# Swapping side chains on a minibinder for a zinc ribbon protein

The target, a putative zinc ribbon domain-containing protein from Euryarchaeota: MGSRCIRTCQSCGMPMDSEDDFGTEADGALSDDYCTHCYQNGAFTEPDITIDGMAKVCGAIMSQLYAIPQKKAEEFSREQLSCLKRWAGREVAVCGSCGMPLLRDEDAGTEADGSLSAEYCTYCYRDGAFTEPDLTGEQAVMKYAPMMASNLGIPPLEAEEMVRQYLSTLPRWRE

The starting binder, 64 residues long: HRMTKLYQAAIMTHHLKKLMKNPNSPETKRKIKRLIEKISKILRELYGADSPEAQYIIDELKKI

The binder's first helix lies along a largely hydrophobic target surface that includes Cys12, Met54, Cys58, Ile61 and Phe76. Its second helix reaches the target's His37, Tyr66 and an acidic patch formed by Asp17 and Asp21.

All structures and binding outcomes here are computed, not measured. Each design makes its swaps in the binder, working from the best design so far.

## Thr13→Ile

Q: Does Thr13→Ile improve predicted binding?

A: It appears not; little changes. Both side chains rest on the target's Ile61, so the threonine hydroxyl seems dispensable. Thr13 stays.

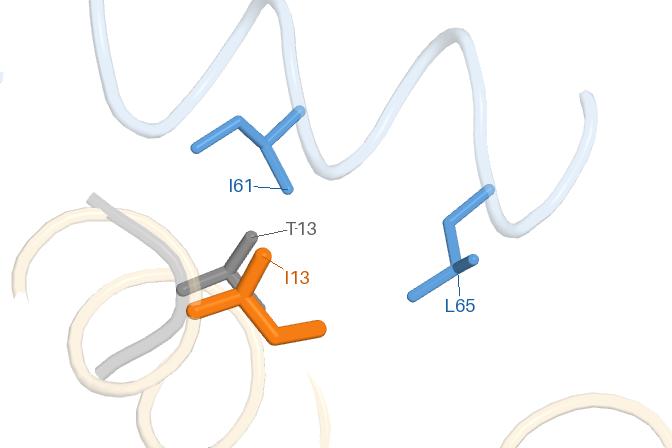
Thr13→Ile, with the old side chain gray, the new one orange, and target Ile61 and Leu65 blue. Each close-up shows one of several predicted models, with close polar atoms joined by dashes; some don't hold up in repeat predictions, and the text doesn't count them.

## Leu6→Met and Ala10→Leu

Q: Does a design with Leu6→Met and Ala10→Leu retain, exceed or fall short of the starting binder's predicted binding?

A: It falls short. These first-helix positions originally meet target Tyr66 and Ile61, respectively, but the variant cannot be placed reliably. Leucine may crowd a space suited to alanine, though either swap could be responsible. Both are dropped.

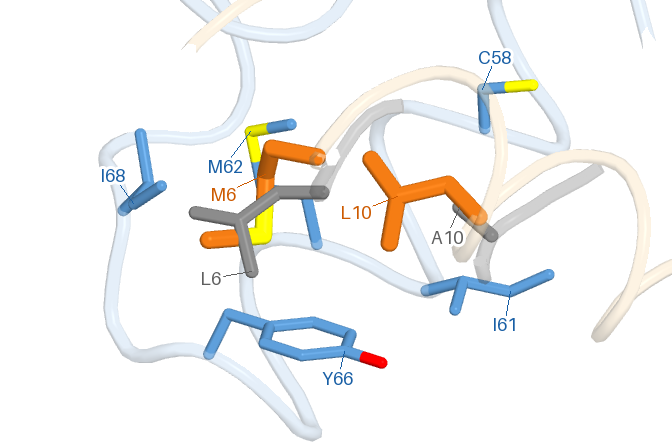
Leu6→Met and Ala10→Leu near target Ile61, Met62 and Tyr66.

## Leu19→Gly

Q: Would Leu19→Gly be expected to raise or lower binding?

A: Neither, most likely. This first-helix leucine only grazes target His37, and glycine makes no lasting contact, so there seems little to lose. Leu19 stays.

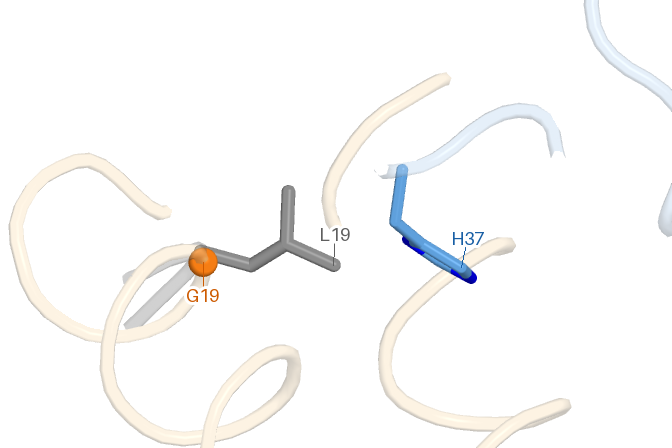
Leu19→Gly beside target His37.

## Ile11→Glu and Leu43→Ser

Q: Is the binder improved by Ile11→Glu with Leu43→Ser?

A: It appears not; predicted binding worsens sharply. Binder Ile11 nestles among target Cys12, Met14, Met54 and Cys58, while binder Leu43, in the second helix, meets target Tyr66. The variant has no dependable bound structure. Burying a charge in an oily pocket is a plausible cause, but the serine may contribute. Neither is kept.

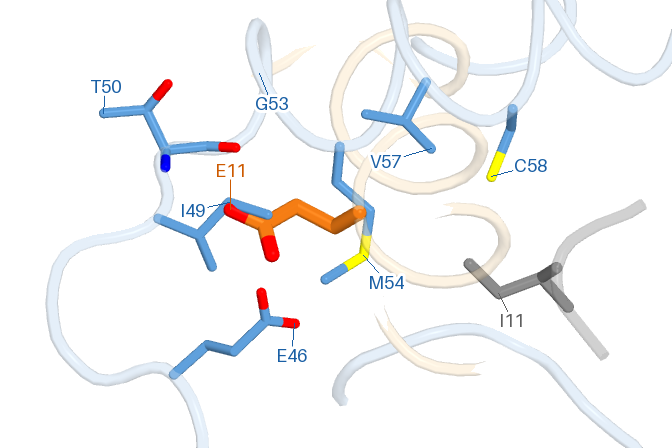
Ile11→Glu laid onto the earlier design's pose, near target Met54, Val57 and Cys58.

## Met3→Ile and Ile11→Trp

Q: With Met3→Ile and Ile11→Trp, does modelled binding match, beat or trail the best design so far?

A: It trails. Binder position 3 keeps target Phe76 but loses Ile68. The tryptophan hydrogen-bonds to the backbone of target Cys12 and trades target Met14 for Val57. Its ring may be too bulky, or isoleucine may lack methionine's reach. Both are discarded.

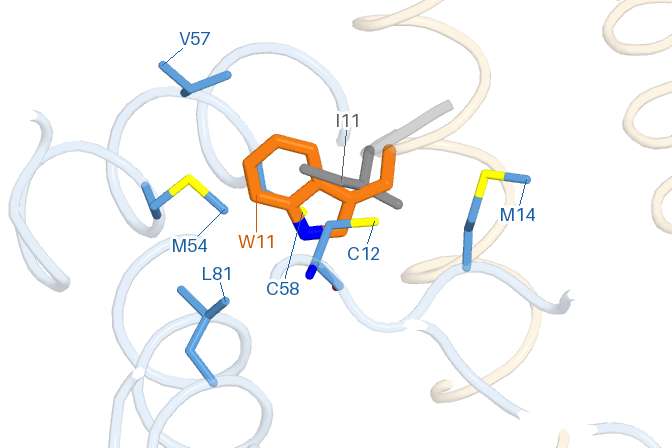
Ile11→Trp among target Cys12, Met54, Val57 and Cys58.

## Arg34→Met and Lys38→Arg

Q: Should we expect Arg34→Met with Lys38→Arg to raise or lower binding?

A: Lower it greatly, most likely. Both original second-helix residues form salt bridges with target Asp17 and Asp21, and the variant's placement is uncertain. Methionine removes a positive charge facing those acids, which probably hurts, though its effect is not isolated. The originals stay.

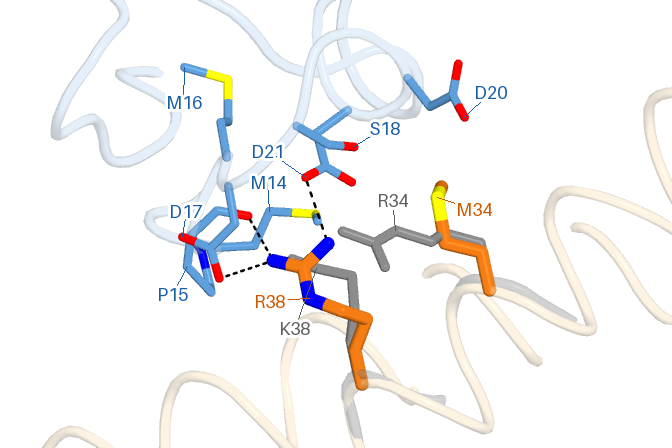
Arg34→Met and Lys38→Arg near target Pro15, Asp17 and Asp21.

## Lys17→Val

Q: Does Lys17→Val make a better binder?

A: It appears not; predicted binding is about the same. This first-helix lysine merely brushes target Ile61 and Gln64, and valine holds on to neither, suggesting a peripheral position. Binder Leu6 picks up target Ile68 without evident benefit. Lys17 stays.

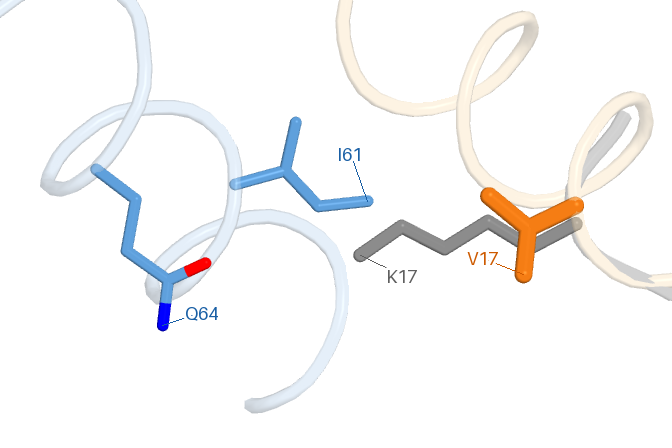
Lys17→Val near target Ile61 and Gln64.

## Ile11→Met

Q: Does Ile11→Met retain, exceed or fall short of the predicted binding of the best design so far?

A: It exceeds it. Methionine keeps target Cys12, Met54 and Cys58 while giving up Met14. Nearby, binder His14 gains a hydrogen bond to target Glu46, and binder Tyr7 leaves target Leu81. A flexible, unbranched side chain may let the helix settle more comfortably. Met11 is carried forward.

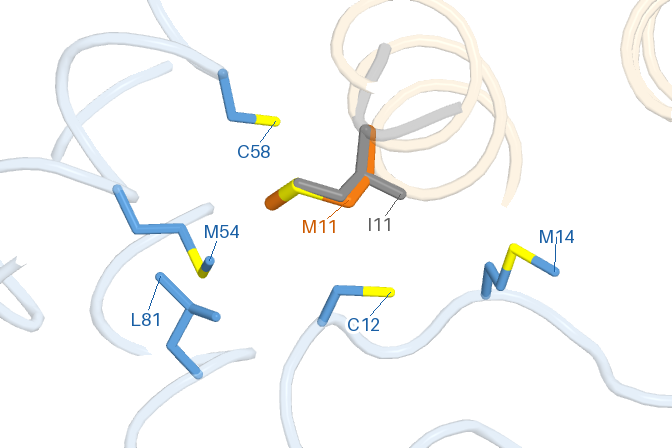
Ile11→Met among target Cys12, Met14, Met54 and Cys58.

## His14→Tyr and Ile57→His

Q: Would His14→Tyr with Ile57→His be expected to strengthen or weaken binding?

A: Strengthen it, most likely. Like the histidine it replaces, tyrosine hydrogen-bonds to target Glu46 and leans on Val57. Binder position 57, in a loop, still meets target Tyr66, while binder Lys18 loses some contact with target Glu46. These contacts do not explain the gain. Both swaps join the best design so far.

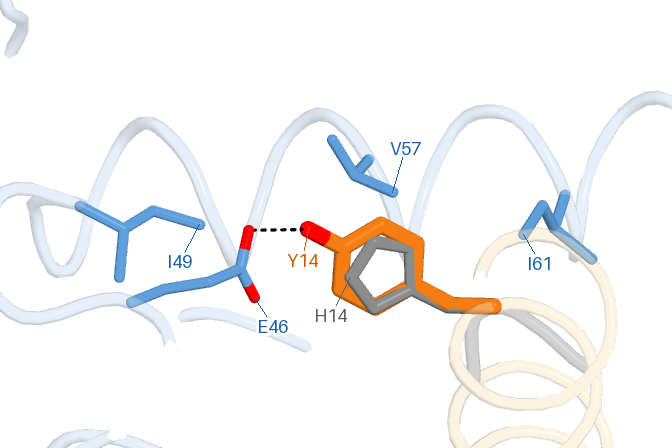
His14→Tyr near target Glu46 and Val57.

## Pro26→Glu and His57→Lys

Q: Do Pro26→Glu and His57→Lys preserve, increase or reduce modelled binding?

A: They roughly preserve it. Binder position 26, in the second helix, has no consistent target partner either way. The lysine exchanges contact with target Tyr66 for a hydrogen bond to the backbone of target Leu65, perhaps an even trade. Neither is adopted.

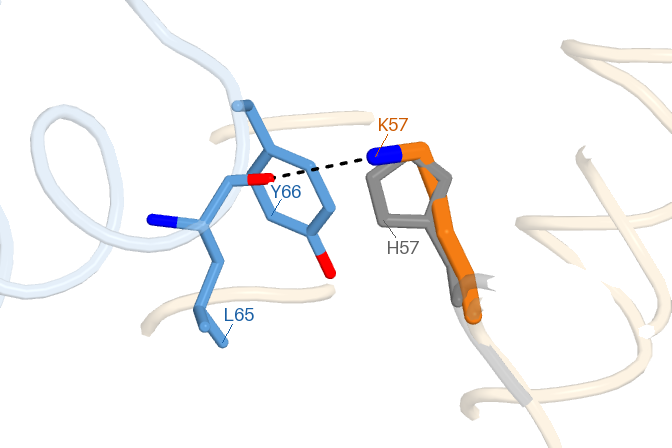
His57→Lys beside target Leu65 and Tyr66.

## Met3→Asn and Gln8→His

Q: Is the binder improved by Met3→Asn with Gln8→His?

A: It appears not; predicted binding is much worse. The short, polar asparagine keeps target Phe76 but loses Ile68. Histidine preserves glutamine's hydrogen bond to the backbone of target Gly13 and its contact with Pro15, although binder Lys38 no longer rests against target Asp21. Lost hydrophobic cover may matter, but the swaps cannot be separated. Both are dropped.

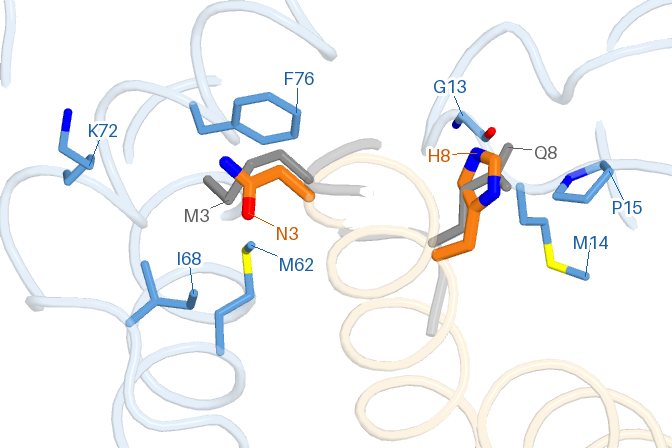
Met3→Asn and Gln8→His near target Gly13, Pro15, Ile68 and Phe76.

## Leu19→Phe

Q: Does Leu19→Phe match, beat or trail the best design so far in computed binding?

A: It trails. The ring presses on target His37, which leucine only skims, and binder Lys38 gains target Met14. Added contact does not explain a loss. Since glycine is tolerated here, extra bulk may be the trouble. Leu19 stays.

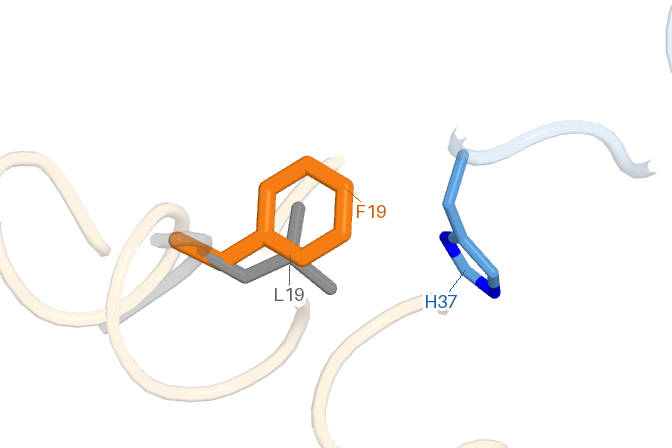
Leu19→Phe beside target His37.

## Gln8→His and Leu43→Lys

Q: Would Gln8→His with Leu43→Lys be expected to raise or lower binding?

A: Lower it steeply, most likely. Both positions keep their partners, but binder Met12 loses target Pro15, and binder Lys38 loses its hydrogen bond to that proline's backbone and its packing against target Asp21. Two large setbacks now share His8, hinting that its ring disturbs this region, though neither tests it alone. Both swaps are discarded.

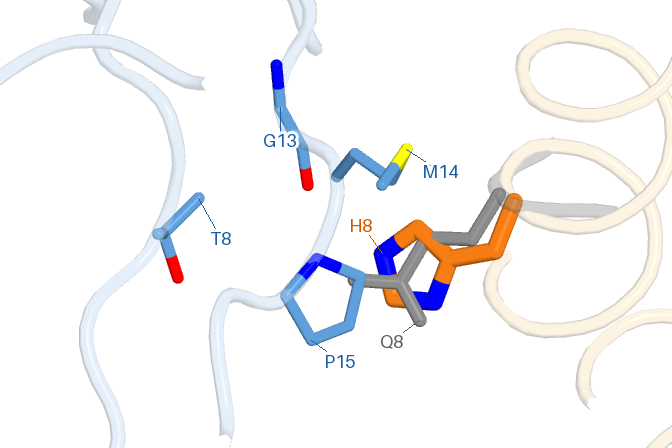
Gln8→His near target Gly13, Met14 and Pro15.

## Lys38→Arg

Q: Does Lys38→Arg alone improve the binder?

A: It appears not; predicted binding worsens. Arginine keeps the salt bridges to target Asp17 and Asp21 and the backbone hydrogen bond to Pro15, but loses lysine's close packing. Binder Gln8 also loses its bond to target Gly13, and binder Met12 leaves target Pro15. Shape seems to matter as well as charge. Lys38 stays.

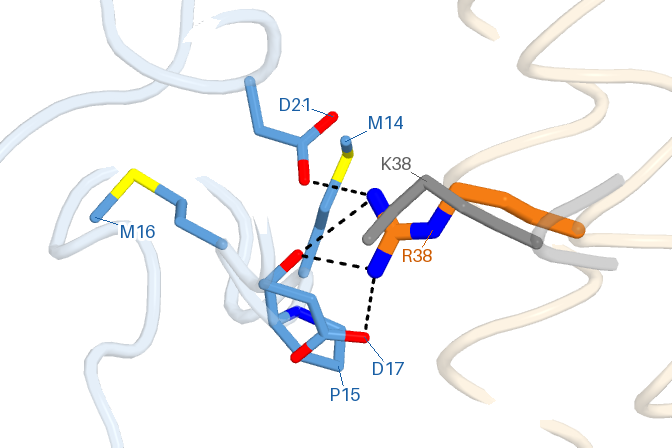
Lys38→Arg near target Pro15, Asp17 and Asp21.

## Tyr7→Asn and Leu43→Asn

Q: Does a design with Tyr7→Asn and Leu43→Asn retain, exceed or fall short of the best predicted binding so far?

A: It exceeds it. Binder Asn7 gives up tyrosine's broad contacts and its backbone bond to target Cys12, but keeps target Phe76 and hydrogen-bonds to Ser77. Binder Asn43 hydrogen-bonds to target Tyr66, which now meets binder Tyr47 and Glu53 instead of His57. Target Met62 trades binder Ala10 for Met3. Well-placed polar groups may outweigh the lost bulk, though neither swap earns sole credit. Both are carried forward.

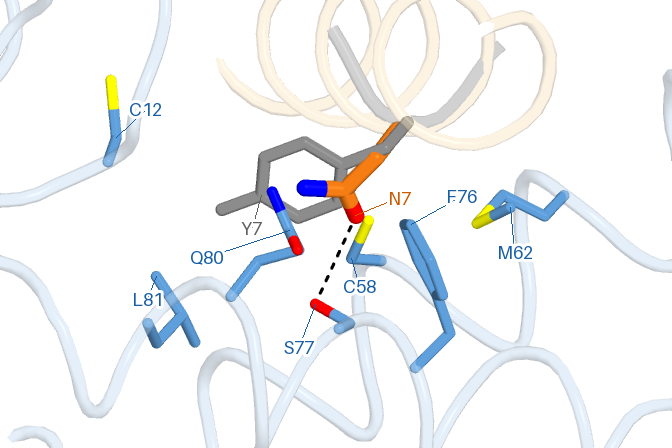
Tyr7→Asn near target Cys12, Met62, Phe76 and Ser77.

## Asn7→Tyr and Ala9→Val

Q: Should we expect Asn7→Tyr with Ala9→Val to raise or lower binding?

A: Lower it a great deal, most likely. Tyrosine recovers its earlier contacts, but valine scarcely reaches target Tyr66, where alanine sits snugly. Binder Asn43 loses that ring too, and binder Met3 loses target Met62. Either larger side chain could be shifting the binder. Neither is kept.

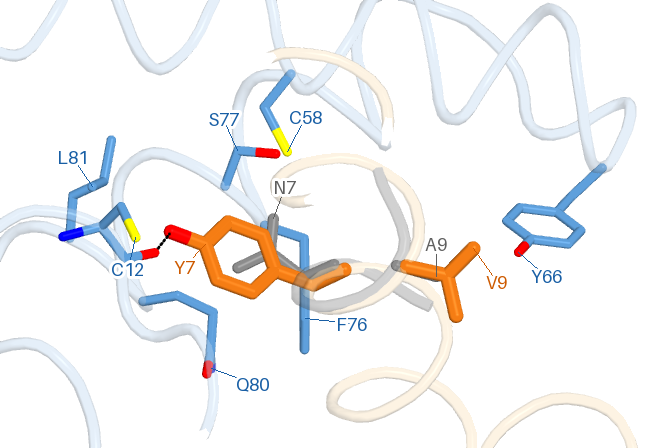
Asn7→Tyr and Ala9→Val near target Tyr66, Phe76 and Ser77.

## What this target wants

The best design overall carries Tyr7→Asn, Ile11→Met, His14→Tyr, Leu43→Asn and Ile57→His. Its interface is modelled with confidence, and it is predicted to bind far better than the start.

Its sequence: HRMTKLNQAAMMTYHLKKLMKNPNSPETKRKIKRLIEKISKINRELYGADSPEAQYHIDELKKI

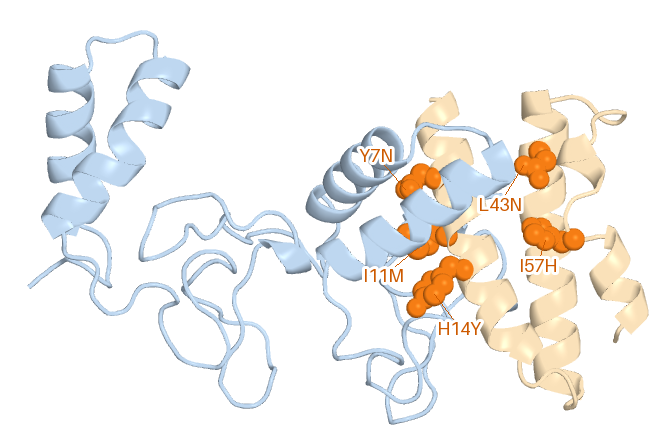
The final complex, with the target pale blue, the binder pale orange and side chains that differ from the start as orange spheres.

On the binder's first helix, the predictions favor flexible hydrophobic side chains: Met11 against target Cys12, Met54 and Cys58, and probably Met3 against target Met62, Ile68 and Phe76. Paired swaps also point to small residues at binder positions 9 and 10, and to hydrogen bonds from Asn7, Gln8 and Tyr14 to target Ser77, Gly13 and Glu46, respectively.

On the second helix, they favor positively charged Arg34 and Lys38 facing target Asp17 and Asp21, and polar Asn43 beside target Tyr66. Binder positions 13, 17 and 26 appear tolerant of the swaps tried.

The predictions argue against phenylalanine at binder position 19 and arginine at 38. Less certainly, because these swaps come in pairs, they also disfavor a negative charge or bulky ring at 11, histidine at 8 and losing the positive charge at 34.